User: How can a binder grip a site where a glutamate-rich helix, a small hydrophobic patch and an arginine-bearing loop lie together? The target is the nucleotidyl transferase AbiEii toxin of a type IV toxin-antitoxin system from Microbacteriaceae, and the binder is a nanobody.

Target: MTDTLHLDDTRTLADLRVYLQRAARIDDKAVRLIAGGGTLAAYAPVLYRRGLLDQSPTILGLRTFRAAPIDVFDRTVTPQSMVERIAALDGGERTDIRLTEKDEQAPWSGVSAPRDGWEKIALIDSVLLEHIAREGAAEIAEALPTNAGDHIVHNVRSAVWSRPVGESPLPGGAAFAAVGLGFLGQPEEIPLYRTANWLRLSSQRGHLLVKL

Starting binder: AVQLQASGGGFVQPGGSLRLSCAASGFDLYGYGMGWFRQAPGKEREFVSAINSFIPKTYYADSVKGRFTISRDNSKNTVYLQMNSLRAEDTATYYCARSLSGRAEKLLRAGGYDVWGQGTQVTVSS

A model of the two together, with the target as the first chain:
């Protein structure tokens, strides 16, 4: 069974390529692509639990793209496989992309944010988000040896990215993701929403979804 | 709630020793920079010592180097300040604090800390 994604135009195609390249720099294992109702939702993992005792928040980036209403699928693919398929179309007018036949295994790919009940709880300065992203990345780089094992890398990243943004419950990993996935632009205040144990930081360019 | 409780202060003769403890609750000490500051009556709060979030990198004010040792025990969620060879000028209220960064730029200044303990009095007198 092979799904095909039909995007609106070459600008949408280029925007998806850039988003997936950014996602791959953060975590190159998998992205989740959900199509329906004329929209493609692309979920990129930033932080997630690596076992039963891991209390790390789950942090996902979400960006939407216009797609053909006929496109209906829920697939988990490597971001690089999609980037390569998009690159093969470069220079032409085609905007349809054949997906891979098999899904990647990803522990976070079954996690879905609630659709309803979101209440605005704060406004967060994008300049603060950028500062937290830079400071956290620098601290991780200082703390990790070049050849650190995956468990150590996860523990340090989780500890840094779980620290709160100011007085809000938002973990700093959402700031890192907002910068890394390209969701920030000119200085602005960005609304933070909450429902149950979920947070959502929403900009004009994308959303960060956090399961606490 | 996120809280820090400093203890272990008291009266001691010049040349004596004390060990201060800073017990953290409401958060896991692992992953935060921690510091000790002190304030004598009528003076500004001053930096004493700090320790990095993850590696055994420590910082000391020049006035306490060689006499004070900061340490952390993540299993007890506690930071310590061992104070040896105490002097009259060490008399102050000692405060422990948590930083959202383990980097030196944040740890050496009071402004780099977001949570403060209530303090414990250290008095060095003949």
């Amino acid at each position: 069974m092979t799904d095909t994604l039909h995007l609106d135009d070459t600008r949408t195609l280029a925007d998806l390529r850039v988003y997936l390249q950014r996602a791959a720099r953060i975590d190159d294992k998998a992205v989740r692509l959900i199509a329906g109702g004329g929209t493609l939702a692309a979920y990129a993992p930033v932080l997630y639990r690596r076992g039963l005792l891991d209390q790390s928040p789950t942090i996902l980036g979400l960006r939407t793209f216009r797609a053909a209403p006929i496109d209906v699928f829920d697939r988990t693919v490597t971001p690089q496989s999609m980037v390569e398929r998009i690159a093969a179309l470069d220079g032409g007018e085609r905007t349809d992309i054949r997906l891979t036949e098999k899904d990647e295994q990803a522990p976070w790919s079954g996690v879905s944010a609630p659709r309803d009940g979101w209440e605005k709880i704060a406004l967060i300065d994008s300049v603060l988000l950028e500062h937290i992203a830079r400071e956290g990345a620098a601290e991780i780089a200082e703390a990790l040896p070049t050849n650190a094992g995956d468990h150590i890398v996860h523990n340090v990243r989780s500890a840094v990215w779980s620290r709160p943004v100011g007085e809000s419950p938002l973990p700093g990993g959402a700031a890192f993701a907002a910068v890394g996935l390209g969701f920030l632009g000119q200085p602005e205040e960005i609304p933070l929403y909450r429902t149950a144990n979920w947070l959502r930081l929403s900009s004009q360019r994308g959303h960060l979804l956090v399961k606490l | 709630a996120v809280q820090l409780q400093a203890s272990g202060g008291g009266f001691v003769q010049p040349g004596g020793s004390l060990r201060l403890s800073c017990a953290a609750s409401g958060f896991d000490l692992y992953g935060y920079g921690m510091g000790w500051f002190r304030q004598a009556p009528g003076k500004e709060r001053e930096f004493v010592s700090a320790i990095n979030s993850f590696i055994p990198k420590t910082y000391y004010a020049d006035s306490v180097k060689g006499r004070f040792t900061i340490s952390r025990d993540n299993s007890k969620n506690t930071v310590y300040l061992q104070m040896n060879s105490l002097r009259a000028e060490d008399t102050a209220t000692y405060y422990c604090a948590r930083s959202l960064s383990g980097r030196a730029e944040k740890l050496l200044r009071a402004g780099g800390y977001d949570v403060w303990g209530q303090g414990t009095q250290v008095t060095v007198s003949s």

Reply: It has to cover nonpolar surface without leaving buried charges unpaired. Every structure and binding outcome here is computed, and none is measured. Numbering runs sequentially along each chain rather than by an antibody scheme. Substituted residues are always the binder's, and the partners they touch are the target's.

User: The first trial puts lysine in place of Ile55, a CDR2 residue that grazes Ala143. Does binding go up, down or stay flat?

Reply: Up, as predicted, and this becomes the working design. Lys55 rests against Ala143, probably using its hydrocarbon stem while its charge suits the acidic helix.

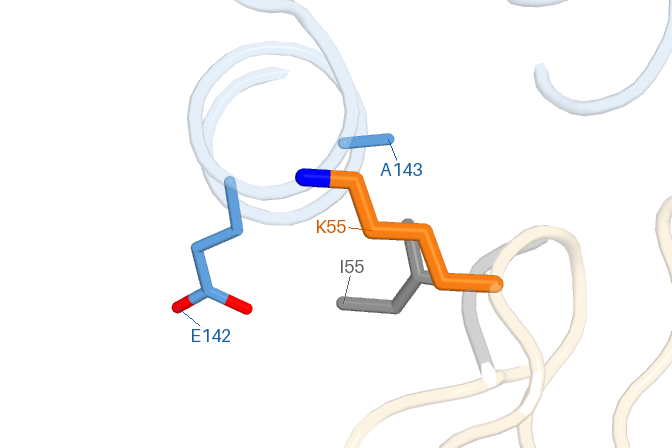
Lysine (orange) in place of Ile55 (gray), with target Glu142 and Ala143 in blue. Only one of the repeated predictions is pictured each time, with dashes for its possible hydrogen bonds; some don't hold up in repeat predictions, and the text doesn't count them.

User: Next come histidine in place of Gly31 in CDR1 and valine in place of Phe54 in CDR2. The glycine's backbone hydrogen-bonds to Arg163, and the phenylalanine covers Glu139, Ala143, Val156, Ala159 and Val160. Does binding survive intact?

Reply: Yes, and it is predicted to improve, so both carry forward. His31 keeps the backbone bond and lies against Ser162, Arg163 and Pro164, while Val54 touches only Val156. Elsewhere in the binder, Ser53 switches its hydrogen bond from Glu139 to Arg163, Ala104 gains a backbone bond to Glu142, and Tyr30 and Lys55 lose their packing. The loops seem to resettle, though neither substitution can be credited alone.

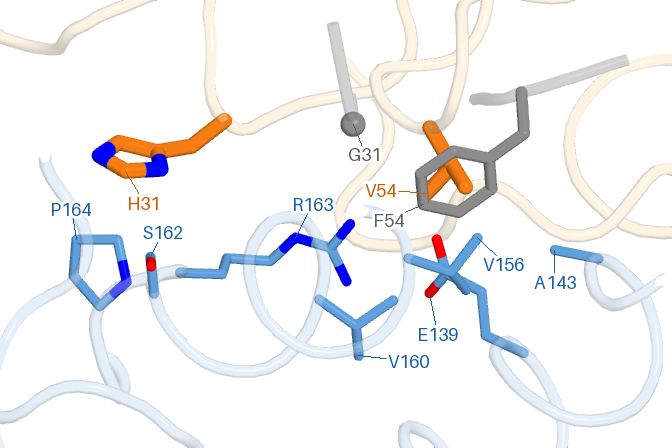
Histidine in place of Gly31 and valine in place of Phe54, with target Val156, Ser162, Arg163 and Pro164.

User: Say CDR3 gets glutamate in place of Ser101 and glutamine in place of Arg103. The serine brushes Glu139 and Arg163; the arginine forms salt bridges with Glu135 and Glu142 and lies across Ala138 and Glu139. Gain, loss or no real change?

Reply: A large predicted loss, with no reliable binding pose. Removing a positive charge and adding a negative one beside these glutamates plausibly turns attraction into repulsion.

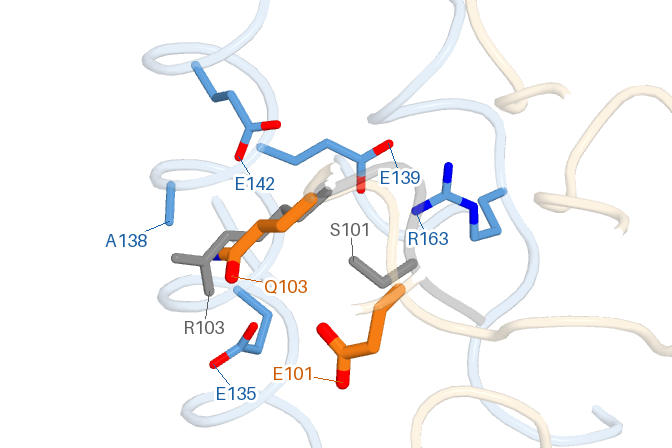
Glutamate in place of Ser101 and glutamine in place of Arg103, overlaid on the earlier pose with target Glu135, Glu139 and Glu142.

User: Take asparagine in place of Tyr32 in CDR1 and isoleucine in place of Leu100 in CDR3. The tyrosine leans on Arg163, which the leucine's backbone also hydrogen-bonds. Up, down or flat?

Reply: Sharply down in the prediction. Ile100 keeps the backbone bond, but Asn32 hardly reaches Arg163, and binder Arg103 loses its bridge to Glu142. The missing ring is the likelier cause.

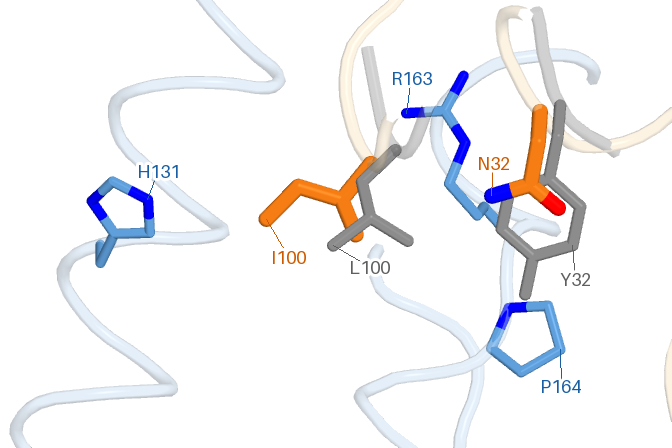
Asparagine in place of Tyr32 and isoleucine in place of Leu100, with target Arg163 and Pro164.

User: Does binding survive isoleucine in place of both Val54, which touches Val156, and Arg103, which bridges Glu135 and Glu142?

Reply: No, it is expected to weaken greatly, and the binder's placement becomes uncertain. Isoleucine cannot form salt bridges, which suggests position 103, although the trial does not separate the two.

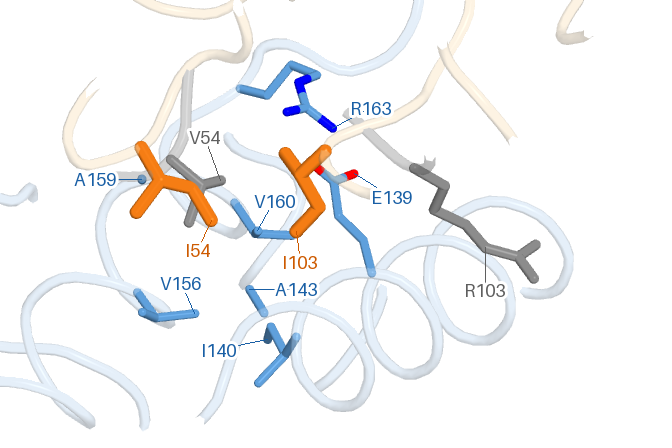
Isoleucine in place of Val54 and Arg103, overlaid on the earlier pose with target Glu139 and Val156.

User: Suppose we put lysine in place of Tyr30, a CDR1 residue now without a steady partner, and serine in place of Leu100, whose backbone bonds to Arg163. Gain, loss or no real change?

Reply: A predicted gain, and both join the working design. Ser100 keeps the backbone bond, Lys30 skims target Gln55, and binder Lys55 gains a hydrogen bond to the Ala143 backbone. Polar side chains may suit these loosely engaged positions, but their separate contributions are unknown.

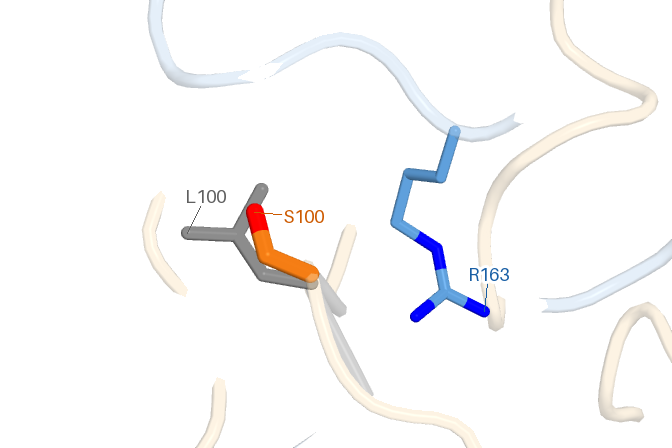
Serine in place of Leu100, with target Arg163.

User: Now try phenylalanine in place of Tyr59 in CDR2 and proline in place of Gly102 in CDR3. The tyrosine grazes Glu142, and the glycine's backbone hydrogen-bonds to Glu139. Up, down or flat?

Reply: Far down, by prediction, with no dependable pose. Proline lacks a backbone amide hydrogen and restricts the loop, so it probably disrupts the bond to Glu139.

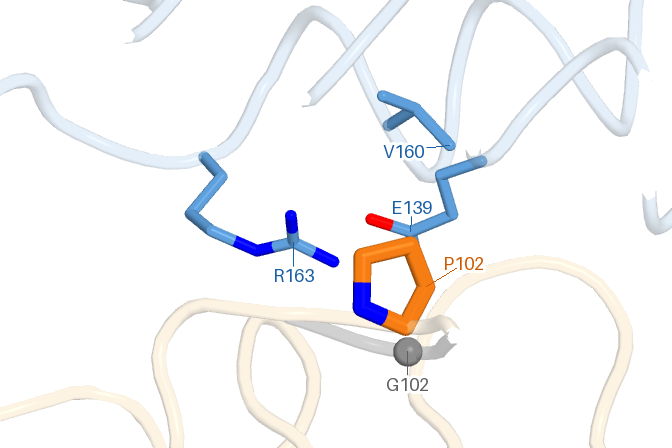
Proline in place of Gly102, overlaid on the earlier pose with target Glu139, Val160 and Arg163.

User: Does binding withstand proline in place of Tyr32, which leans on Arg163, together with tyrosine in place of Val54, which touches Val156?

Reply: No, modelled binding weakens greatly. Tyr54 hydrogen-bonds to Glu139 and meets Ala143 and Ala159, but Pro32 scarcely reaches Arg163. Binder His31, Lys55 and Arg103 lose contacts with Pro164, Ala143 and Ala138, respectively. The added contacts apparently cannot offset the disruption.

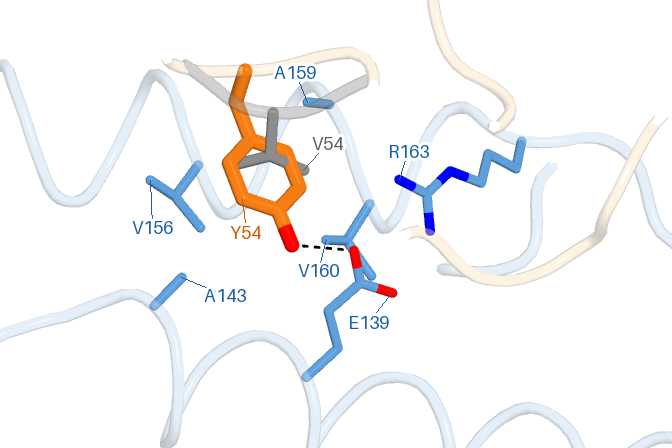
Tyrosine in place of Val54, with target Glu139, Ala143 and Ala159.

User: Say we put threonine in place of His31, which lies along Ser162, Arg163 and Pro164, and histidine in place of Gly102, the backbone partner of Glu139. Gain, loss or no real change?

Reply: A large computed loss, leaving no trustworthy pose. Position 102 may have no room for a side chain, and losing the ring at 31 could contribute.

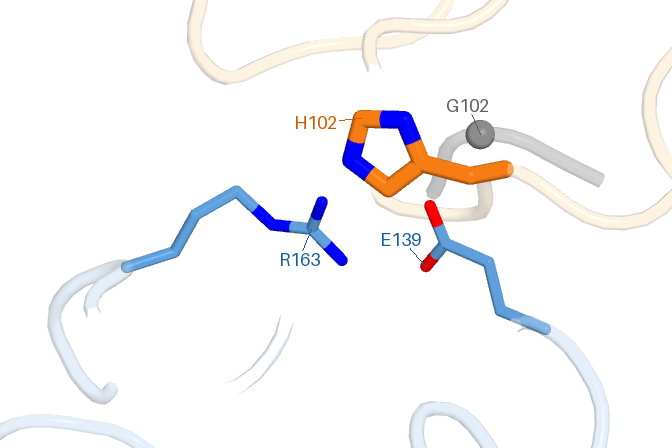
Histidine in place of Gly102, with target Glu139 and Arg163.

User: What about alanine in place of Gly102 and phenylalanine in place of Arg103, the pair holding Glu135, Glu139 and Glu142? Up, down or flat?

Reply: Predicted binding is far down, and the pose is unresolved. Phenylalanine cannot pair with those charges, and even a methyl at 102 might crowd the helix. Either could be responsible.

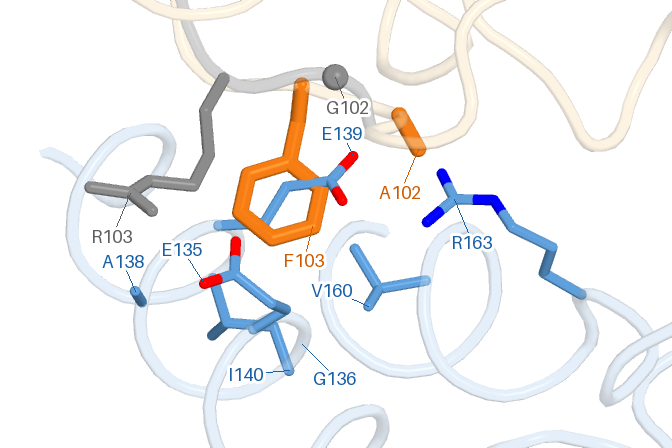
Alanine in place of Gly102 and phenylalanine in place of Arg103, overlaid on the earlier pose with target Glu135, Ala138 and Glu139.

User: Tyr32 rests on Arg163, and Lys55 bonds to the Ala143 backbone. Does binding survive leucine in place of Tyr32 and asparagine in place of Lys55?

Reply: No, it is predicted to be much weaker. Leu32 still meets Arg163, but Asn55 only brushes Ala143, and binder His31 loses Pro164. Asparagine may be too short, and leucine a poor substitute for a flat ring.

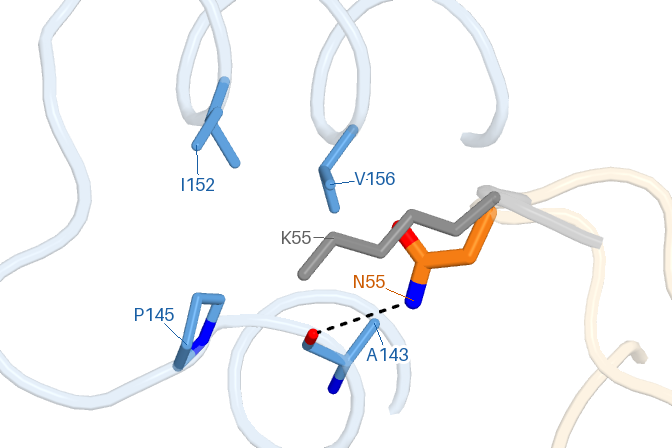
Asparagine in place of Lys55, with target Ala143 and Pro145.

User: Suppose the only substitution is valine in place of Tyr32, the ring against Arg163. Gain, loss or no real change?

Reply: A large predicted loss. Val32 has no stable partner, and binder Arg103 loses its bridge to Glu142, though binder Val54 picks up Glu139. This trial isolates Tyr32, whose ring probably helps seat the wider interface.

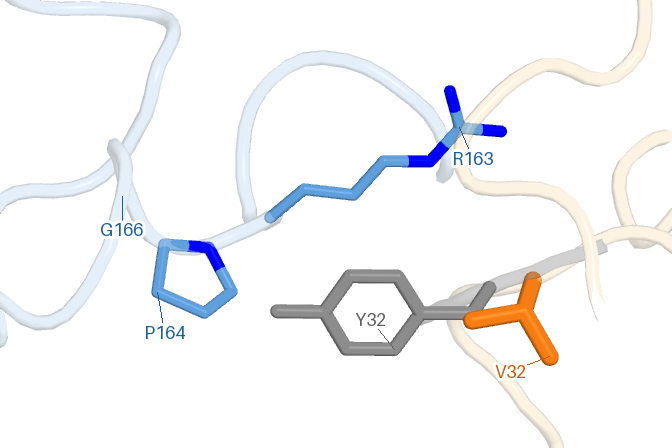
Valine in place of Tyr32, with target Arg163, Pro164 and Gly166.

User: Consider isoleucine in place of His31, which spans Ser162 to Pro164, and arginine in place of Lys106, a CDR3 residue just reaching Glu135. Up, down or flat?

Reply: Steeply down in the prediction. Arg106 forms a salt bridge with Glu135, but Ile31 retains only its Arg163 contacts, and binder Lys55 loses its bond to Ala143. The extra bridge seemingly cannot make up for these losses.

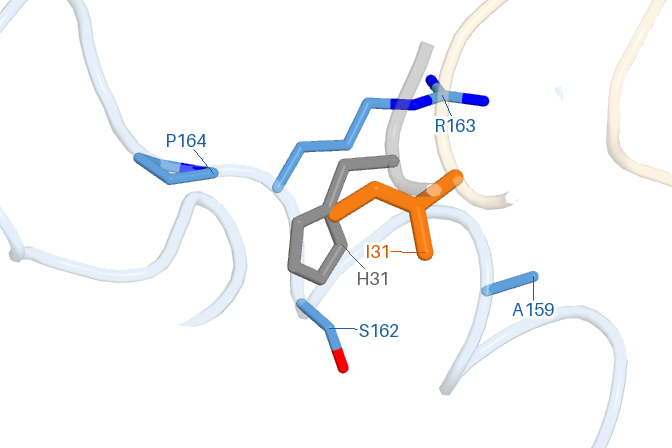
Isoleucine in place of His31, with target Ser162, Arg163 and Pro164.

User: Does binding stay intact with methionine in place of Tyr32, which leans on Arg163, and threonine in place of Ser101, which skims Glu139 and Arg163?

Reply: No, predicted binding weakens. Met32 still lies against Arg163 and Thr101 makes only glancing contacts, but binder Arg103 loses its Glu142 bridge. The drop is milder than with the other Tyr32 variants, perhaps because flexible methionine partly replaces the ring.

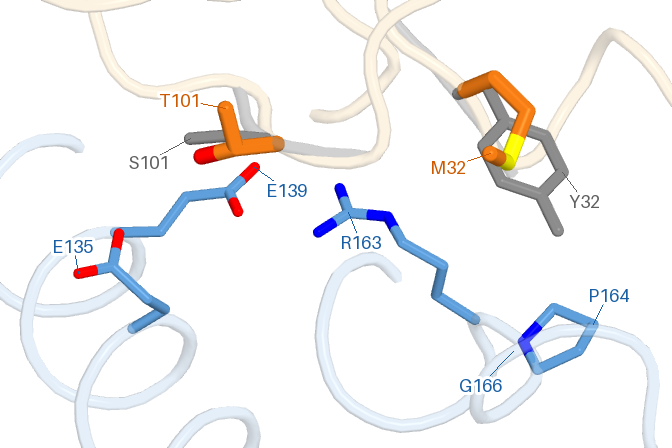
Methionine in place of Tyr32 and threonine in place of Ser101, with target Glu135, Glu139 and Arg163.

User: Say we put glutamate in place of Ala110, a CDR3 residue with no lasting target contact. Gain, loss or no real change?

Reply: No real change is predicted, and the working design keeps alanine. Glu110 also finds no partner, so its charge is probably too distant to matter.

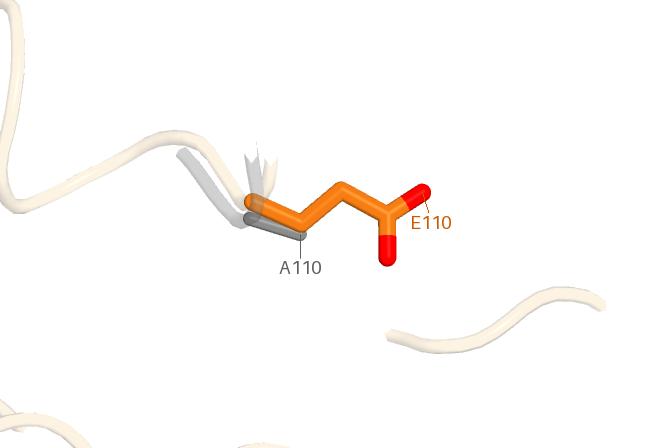
Glutamate in place of Ala110, with no target residue close enough to draw.

User: And tyrosine in place of His31, which contacts Ser162, Arg163 and Pro164? Up, down or flat?

Reply: Down, according to the prediction. Tyr31 keeps the same partners and the backbone bond to Arg163, so the contacts do not explain the preference for histidine.

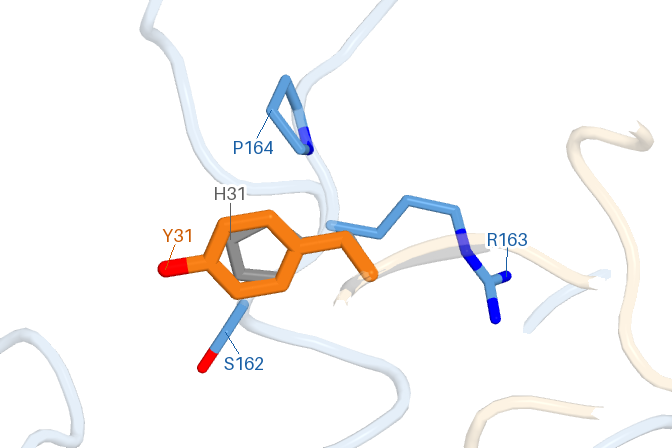
Tyrosine in place of His31, with target Ser162, Arg163 and Pro164.

User: Which design comes out best overall?

Reply: The working design with Lys30, His31, Val54, Lys55 and Ser100. It is predicted to bind far better than the start, with a confidently modelled interface.

Its sequence: AVQLQASGGGFVQPGGSLRLSCAASGFDLKHYGMGWFRQAPGKEREFVSAINSVKPKTYYADSVKGRFTISRDNSKNTVYLQMNSLRAEDTATYYCARSSSGRAEKLLRAGGYDVWGQGTQVTVSS

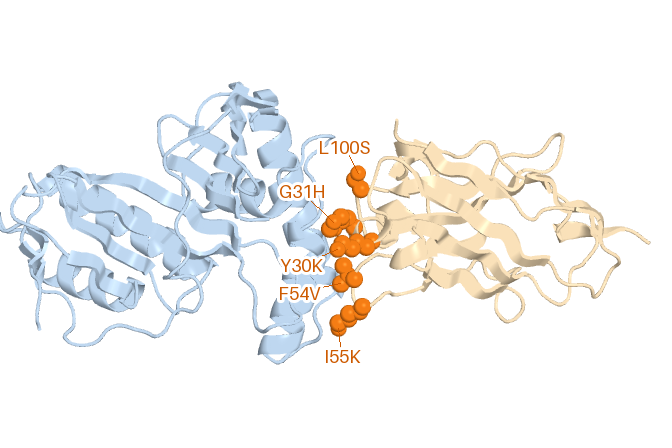
The whole final complex, with the target pale blue, the binder pale orange and side chains that differ from the start as orange spheres.

User: What does this target want from a binder?

Reply: The predictions favor holding both the acidic helix and the Arg163 loop. At the helix, binder Arg103 pairs with Glu135 and Glu142, while the backbones of binder Gly102 and Ala104 bond to Glu139 and Glu142. Every trial replacing Gly102 or Arg103 loses a reliable pose, though none changes either alone.

At the loop, they favor the rings of binder Tyr32 and His31, each supported by a single substitution, with binder Ser53 and the Ser100 backbone hydrogen-bonding to Arg163. In CDR2, the favored combination has compact Val54 against target Val156 and long Lys55 reaching target Ala143.

They argue against adding a side chain at binder position 102, removing the charge at 103 or replacing the rings at 31 and 32, even when a new contact appears elsewhere.